Minibinder design against ribosomal protein uL24

A leucine at the end of a strand, just ahead of a short lysine-rich helix, marks this site on large ribosomal subunit protein uL24 from Herpetosiphon aurantiacus. From there the surface runs across strands bearing valines and more basic residues to a loop with a methionine. All structures and outcomes here are computed, so any gain or loss in binding is a prediction and not a measurement.

Target sequence: MHVKKGDRVVVLSGREKGREGVIKLSLPKKERVVVENVNIVKKHVKPMGNRQGGILEVEAALHVSKVMLICPACGKPSRTGHRVNDEGKKVRVCKQCNADVA

Starting binder, a helical minibinder of 77 residues: GEYDEDYYVDRFIEAIIMVAAYLGMSPEEVMKELGLDEDFGDDEAVEIAYQIGYTPEMDEDEFVRRLIEFLRERRAQ

In silico complex, binder last:
Amino acid sequence: MHVKKGDRVVVLSGREKGREGVIKLSLPKKERVVVENVNIVKKHVKPMGNRQGGILEVEAALHVSKVMLICPACGKPSRTGHRVNDEGKKVRVCKQCNADVA
Amino acid sequence: GEYDEDYYVDRFIEAIIMVAAYLGMSPEEVMKELGLDEDFGDDEAVEIAYQIGYTPEMDEDEFVRRLIEFLRERRAQ
């Protein structure tokens, strides 16, 4: 998955197009992310035990194809490549500025 | 059916987010208490469905309610 928890991303399509936020949850095997303050939906909930019903606002998950990394080095939305660093670990590389993306 | 697992898994992700909001927890904390991490597989999600008696006809409120009760039972142990 080209993004991970802690990345700043922009939404590429749909109702939230152009919105930016930080990924607070990533589910790689499900190809989903939850982006802070993005894709907020209101749920009408029934009374449950001692709790009143009402409106609950939640950040719903987005498919990863709908988001793009905002590179922390250059500040631009960018696709990433990969390289192997001096420690033998695979790291992401910003295709706009060639900086490593942690 | 052959599509039930995909449909259930999507509902399960939404239910985790709802439970987190209800309980004042992060989704990660809810997942941890369910025995899951970010790399959970479909089999792990389906096992929880079996334990709470999930059916495809179950509405979202009932699904969330059963997950909350499931978590409370695990905390009580």
């Amino acid at each position: 998955m080209h993004v991970k928890k802690g990345d700043r991303v922009v939404v590429l399509s749909g109702r939230e197009k152009g919105r930016e936020g930080v990924i607070k949850l990533s589910l790689p095997k499900k190809e989903r992310v939850v982006v802070e303050n993005v894709n907020i939906v209101k749920k009408h909930v029934k009374p449950m035990g001692n709790r009143q019903g009402g409106i609950l606002e939640v950040e719903a998950a987005l498919h990863v194809s709908k988001v793009m990394l905002i590179c922390p080095a250059c500040g631009k939305p960018s696709r990433t490549g990969h390289r192997v660093n001096d420690e033998g670990k695979k790291v992401r590389v910003c295709k706009q500025c060639n900086a490593d993306v942690a | 059916g052959e599509y039930d697992e995909d449909y259930y898994v999507d509902r399960f992700i939404e239910a985790i987010i709802m439970v987190a909001a209800y309980l004042g927890m992060s989704p990660e904390e809810v997942m941890k208490e369910l025995g899951l991490d970010e790399d959970f597989g479909d089999d792990e999600a389906v096992e929880i469905a079996y334990q709470i008696g999930y059916t495809p006809e179950m509405d979202e409120d009932e699904f969330v309610r059963r997950l909350i009760e499931f978590l409370r039972e695990r905390r009580a142990q």

Changes always refer to binder residues, and the target's residues are marked as such. Each variant is built on and compared with the baseline, the best design up to that point.

I17->F is predicted to weaken binding. In the starting design, I17 on the binder's first helix rests against target V58. With phenylalanine there, the model cannot place the binder reliably, so there are no new contacts to interpret. The ring may be too bulky for this spot against the strand. I17 stays.

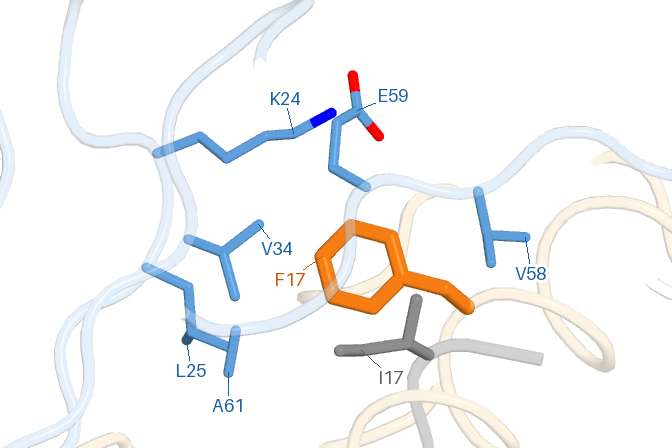
I17->F near target V34 and V58, with the old side chain in gray, the new one in orange and target residues in blue. Each close-up shows one of several predicted models, with close polar atoms joined by dashes; a bond that most other predictions lack is treated as absent in the text.

E28->S leaves predicted binding about the same. The glutamate, on the second helix, forms a salt bridge with target K5 and lies against target L25. Serine hydrogen-bonds to that lysine and no longer reaches the leucine, while binder P27 meets target K24. The charge pair seems dispensable, and the baseline is unchanged.

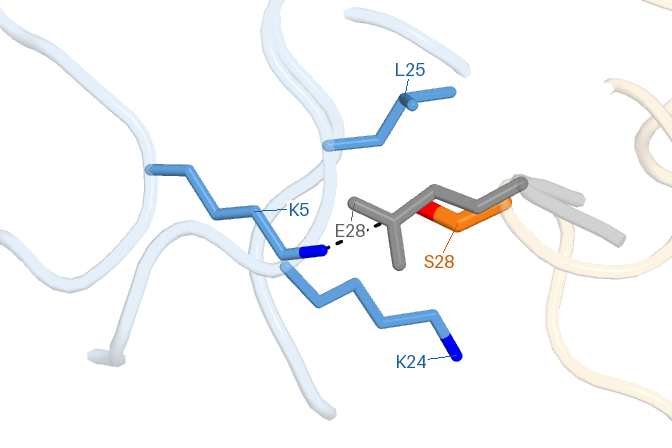
E28->S beside target K5, K24 and L25.

I17->V + Y54->F makes no real difference to the modelled interaction. Valine, one carbon shorter, still touches target V58, and neighbouring binder I13 gains contact with target R32 and A61. Position 54 is in a loop and has no lasting contact with the target as either residue. Neither change is kept.

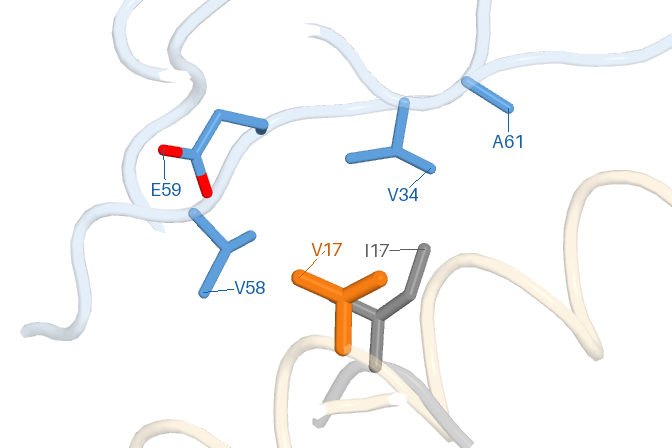
I17->V with target V34, V58, E59 and A61.

V9->F is predicted to strengthen binding greatly. Valine on the first helix reaches only target K30, whereas phenylalanine covers target L27 as well. The broad ring probably buries the leucine together with the hydrocarbon part of the lysine side chain. Binder D6 also gains a salt bridge to target K30, and binder E14 settles against target K43 and V58, although binder M31 and F40 give up some contact. This variant becomes the baseline.

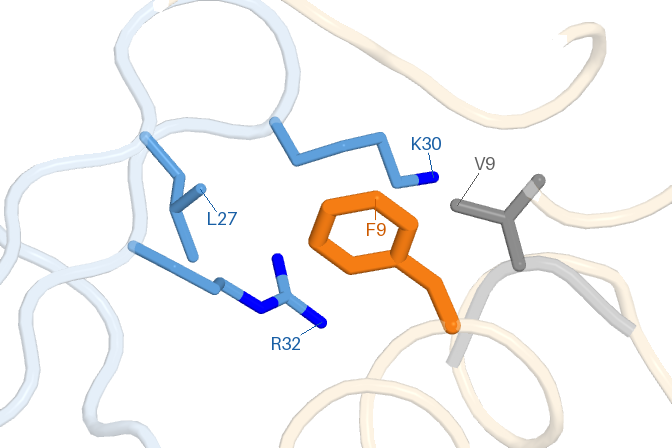
V9->F among target L27, K30 and R32.

P27->F gives a poorer predicted binder. Proline on the second helix only grazes target K24, and the phenylalanine lies against target L25. Elsewhere, binder Y22 gains a hydrogen bond, but binder I17 leaves target V34 and binder D59 loses its salt bridge to target K46. The ring may add local contact at the price of shifting the whole binder. Proline is retained.

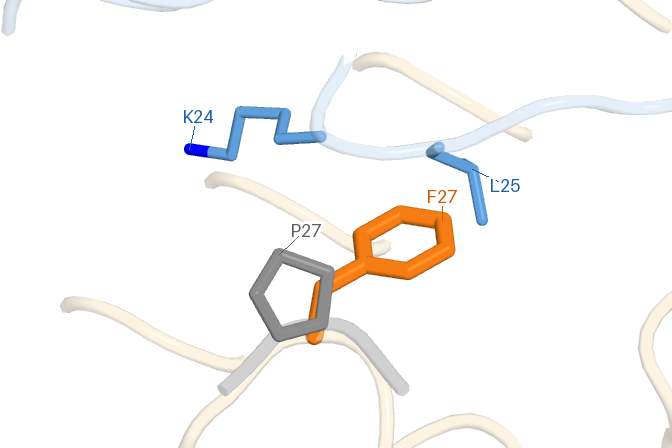
P27->F next to target K24 and L25.

With D10->E, the modelled interaction gets much weaker. Both acids form a salt bridge from the first helix to target R32, and the changes elsewhere are modest, including binder E14 parting from target A60. The contacts do not explain so large a drop, though the extra methylene might suit the spacing to the arginine poorly. D10 stays.

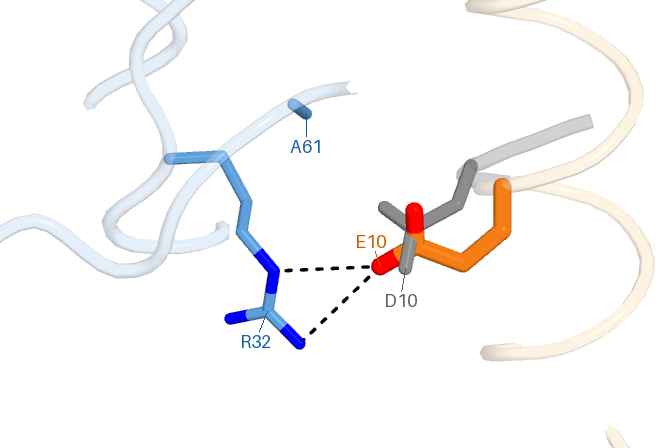
D10->E with target R32 and A61.

E5->L + F9->L is far less likely to bind, by the model. E5, on the first helix, only brushes target K30, and its replacement makes no consistent contact. Leucine at 9 keeps target K30 but misses target L27, and the salt bridge from binder D6 to target K30 disappears. Losing the ring is a plausible cause, but the two changes are not tested apart. Both are dropped.

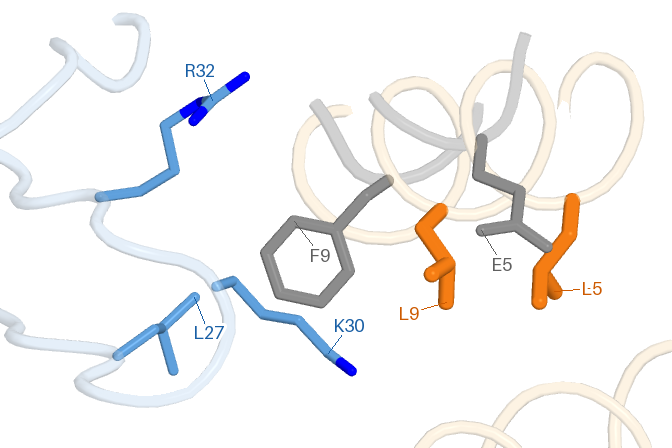
F9->L and E5->L near target L27, K30 and R32.

R65->K has no clear effect on predicted binding. Either side chain extends from the fourth helix to lie against target M48. Both have a long hydrocarbon stem, which may matter more to a methionine than the kind of charged tip. The baseline keeps arginine.

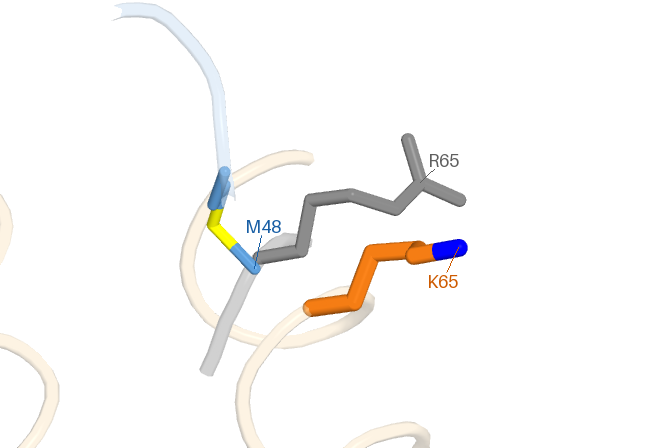
R65->K beside target M48.

M18->V weakens the modelled interaction. Methionine on the first helix spans target K43 and L56, while valine touches target K43 and V58 and falls short of the leucine. Binder E14 loses its close fit against target K43 and V58, and the salt bridge from binder D59 goes too. A long, flexible side chain appears to fill this space better than a short, branched one, and M18 is kept.

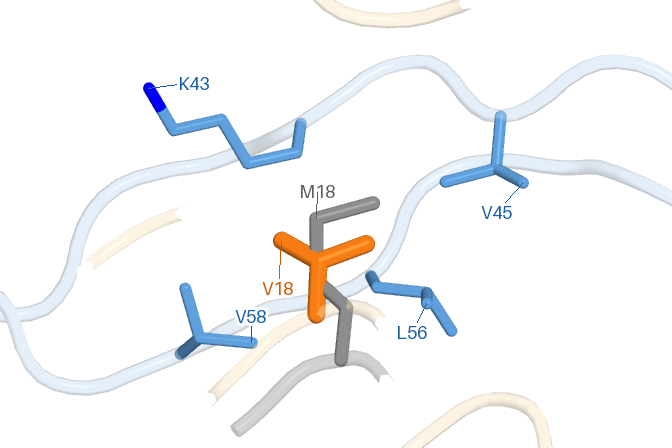
M18->V with target K43, V45, L56 and V58.

E14->K + R65->N is a much poorer predicted binder. E14, on the first helix, lies across target K43, V58 and A60 and forms a salt bridge with the lysine. K14 gives all this up and only skims target V41. N65 keeps contact with target M48 and adds a hydrogen bond to target R51, while binder D61 loses its bond to the backbone of target K46. Charge reversal beside a lysine is the likelier culprit, though it is not isolated. The baseline stands.

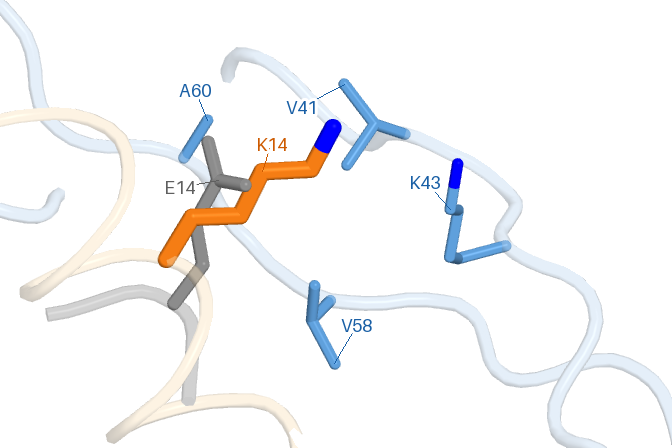
E14->K near target V41, K43, V58 and A60.

D6->E + F9->N is predicted to weaken binding. On the first helix, D6 has a salt bridge to target K30, whereas E6 merely brushes target R32. Asparagine at 9 touches and hydrogen-bonds to target K30 but leaves target L27 without the ring's cover. The new polar contact apparently cannot make up for these losses, and the blame may be shared. Neither change carries forward.

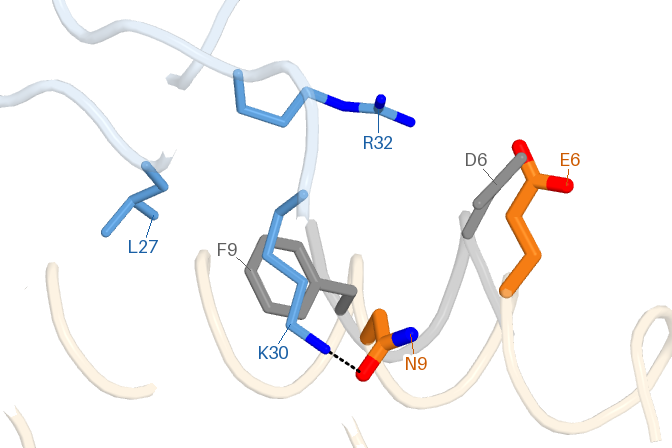
F9->N and D6->E with target L27, K30 and R32.

A21->I + D61->Q makes the modelled interaction stronger. At 21, on the first helix, isoleucine offers target L56 more nonpolar surface than alanine does. At 61, on the fourth helix, glutamine preserves the contact with target K46 and the hydrogen bond to its backbone, and also reaches target V45. Binder Y22 gains contact with target L56, while binder D59 loses its salt bridge. Either change could be helping by filling space, and both enter the baseline.

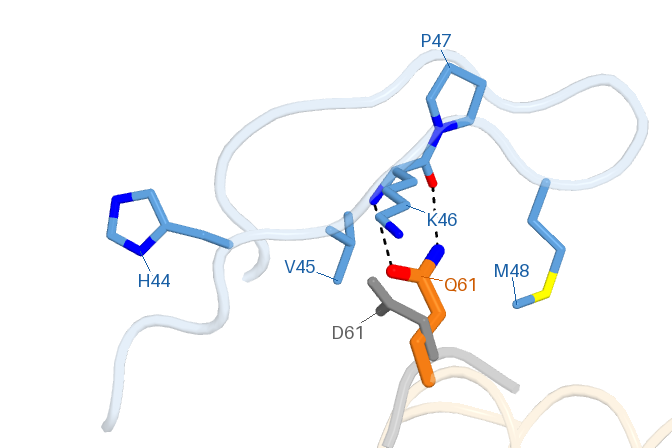
D61->Q along target H44, V45, K46, P47 and M48.

After E28->R + E38->D, predicted binding is essentially level. Arginine still touches target K5, but puts a positive charge where there was a salt bridge. Loop residue 38 stays at the fringe of target S26 and L27, and binder D39 gains contacts with target P28 and K29. Those could offset some repulsion, or the pairing with target K5 may simply count for little, as the serine variant suggests. The pair is not adopted.

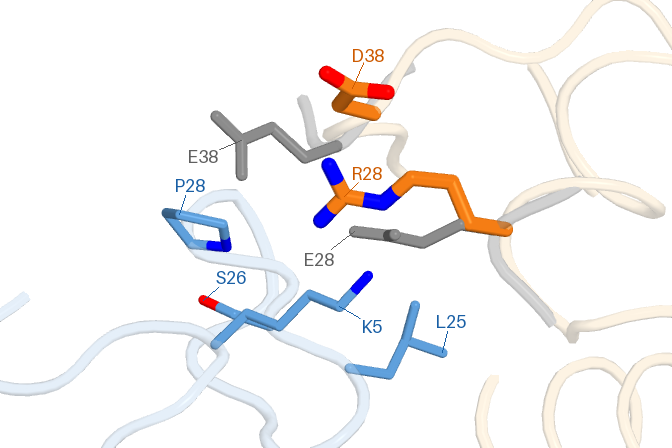
E28->R and E38->D near target K5, L25, S26 and P28.

I21->K + Y22->F is about as likely to bind as the baseline, by the model. Lysine still lies against target L56 and adds a salt bridge to target E59 and a hydrogen bond to the backbone of target E57, but it also comes near the like charge of target K24. Next door on the first helix, phenylalanine keeps the tyrosine's contacts with target M48 and R51 and loses target L56. Gains and losses may cancel, and I21 and Y22 remain.

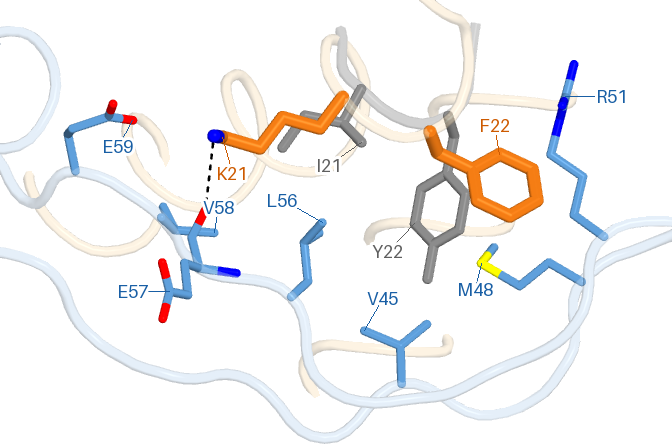
Y22->F and I21->K with target M48, R51, L56, E57 and E59.

E2->P + E60->D gives a better predicted binder. Position 2, in the N-terminal loop, has no persistent target contact before or after. On the fourth helix, aspartate touches target K43 and forms a salt bridge with it, just as glutamate does. Elsewhere, binder D39 engages target K29 and an unfavourable approach of binder R11 to target K43 disappears, though binder D6 parts from target R32. The changed residues' own contacts do not account for the gain. Both changes join the baseline.

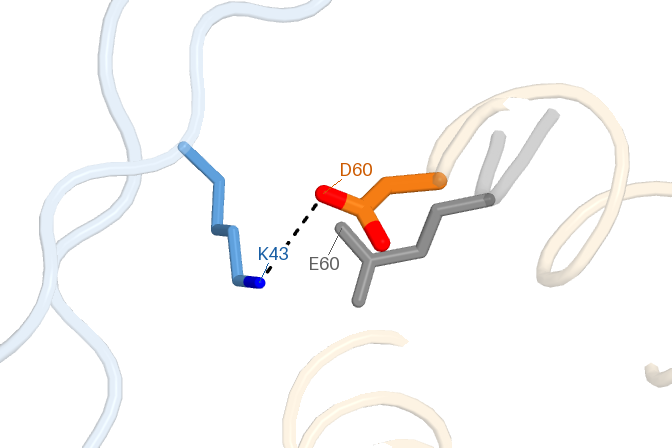
E60->D beside target K43.

I17->V + D39->E leaves the modelled interaction much as it is. Valine keeps target V58 but not target V34, while binder M18 picks up contact with target V58. In the loop after the second helix, D39 sits against target P28 and K29 and makes backbone hydrogen bonds with the latter, whereas E39 hardly reaches either. These contacts seem replaceable, and the baseline does not change.

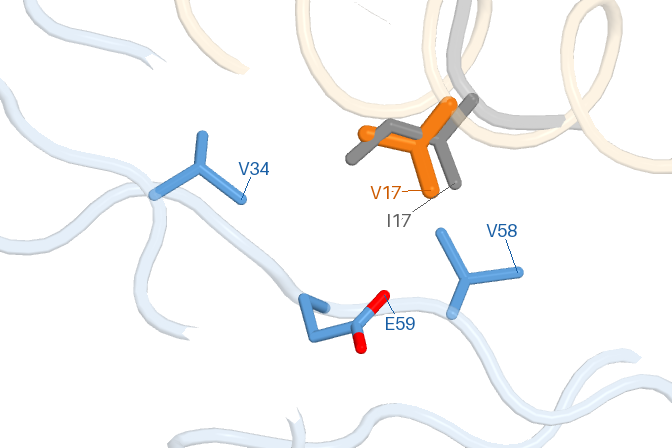
I17->V with target V34, V58 and E59.

E28->S, applied to the current baseline, neither strengthens nor weakens predicted binding appreciably. As before, a hydrogen bond replaces the salt bridge to target K5, and the contact with target L25 is lost. The repeat supports reading this position as tolerant. Glutamate stays.

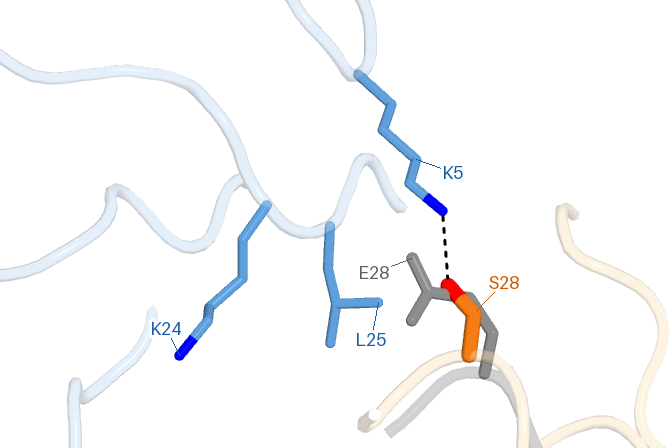
E28->S near target K5, K24 and L25.

With F40->H, the modelled interaction becomes far weaker. F40, in the loop before the third helix, rests on target L27, but histidine holds no stable contact with the target. Nearby pairings rearrange, with binder D6 switching from target K30 to R32 and binder F9 leaving target R32. The smaller, more polar ring is probably a poor partner for the leucine. F40 is retained.

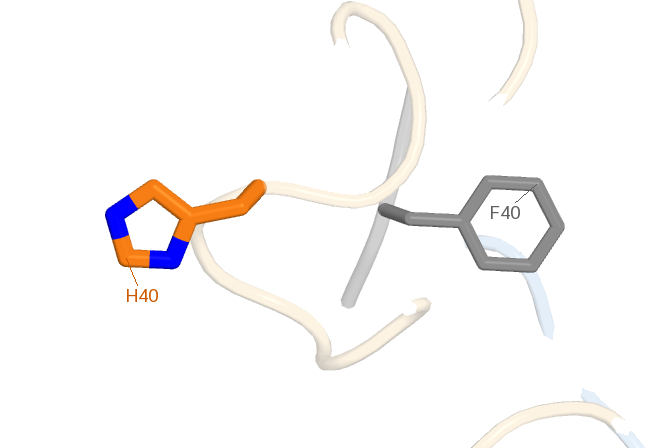
F40->H, with the old binder superimposed on the new pose and no target residue near enough to draw.

The best design overall carries E2->P + V9->F + A21->I + E60->D + D61->Q. It is a far better predicted binder than the starting design, and the model is confident of its interface.

Final sequence: GPYDEDYYFDRFIEAIIMVAIYLGMSPEEVMKELGLDEDFGDDEAVEIAYQIGYTPEMDDQEFVRRLIEFLRERRAQ

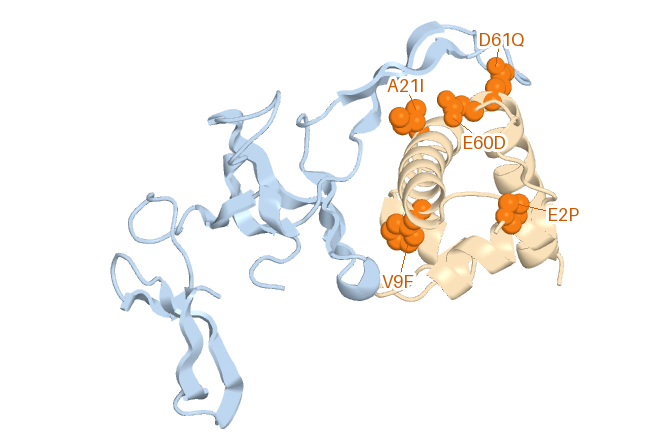
The final complex, with the target in pale blue, the binder in pale orange and side chains that differ from the start as orange spheres.

The predictions favor a binder that covers this target's nonpolar patches and meets the surrounding basic residues with acids. The clearest preference is at target L27, for phenylalanine at both binder positions 9 and 40. Along the strands, they favor isoleucine or valine at 17 against target V58 and methionine at 18 reaching target L56. Isoleucine at 21 and glutamine at 61 are favored as a pair, as are proline at 2 and aspartate at 60. Among the charged contacts, binder D10 with target R32 has the most direct support, while binder D6 with target K30 and binder E14 with target K43 are supported only by combined changes.

Binder position 28 is tolerant, and 65 accepts arginine or lysine against target M48. The model argues against phenylalanine at 17 or 27, valine at 18, histidine at 40 and glutamate at 10, even though that glutamate keeps its salt bridge. With less certainty, it also disfavors giving up the ring at 9 or placing a positive charge at 14.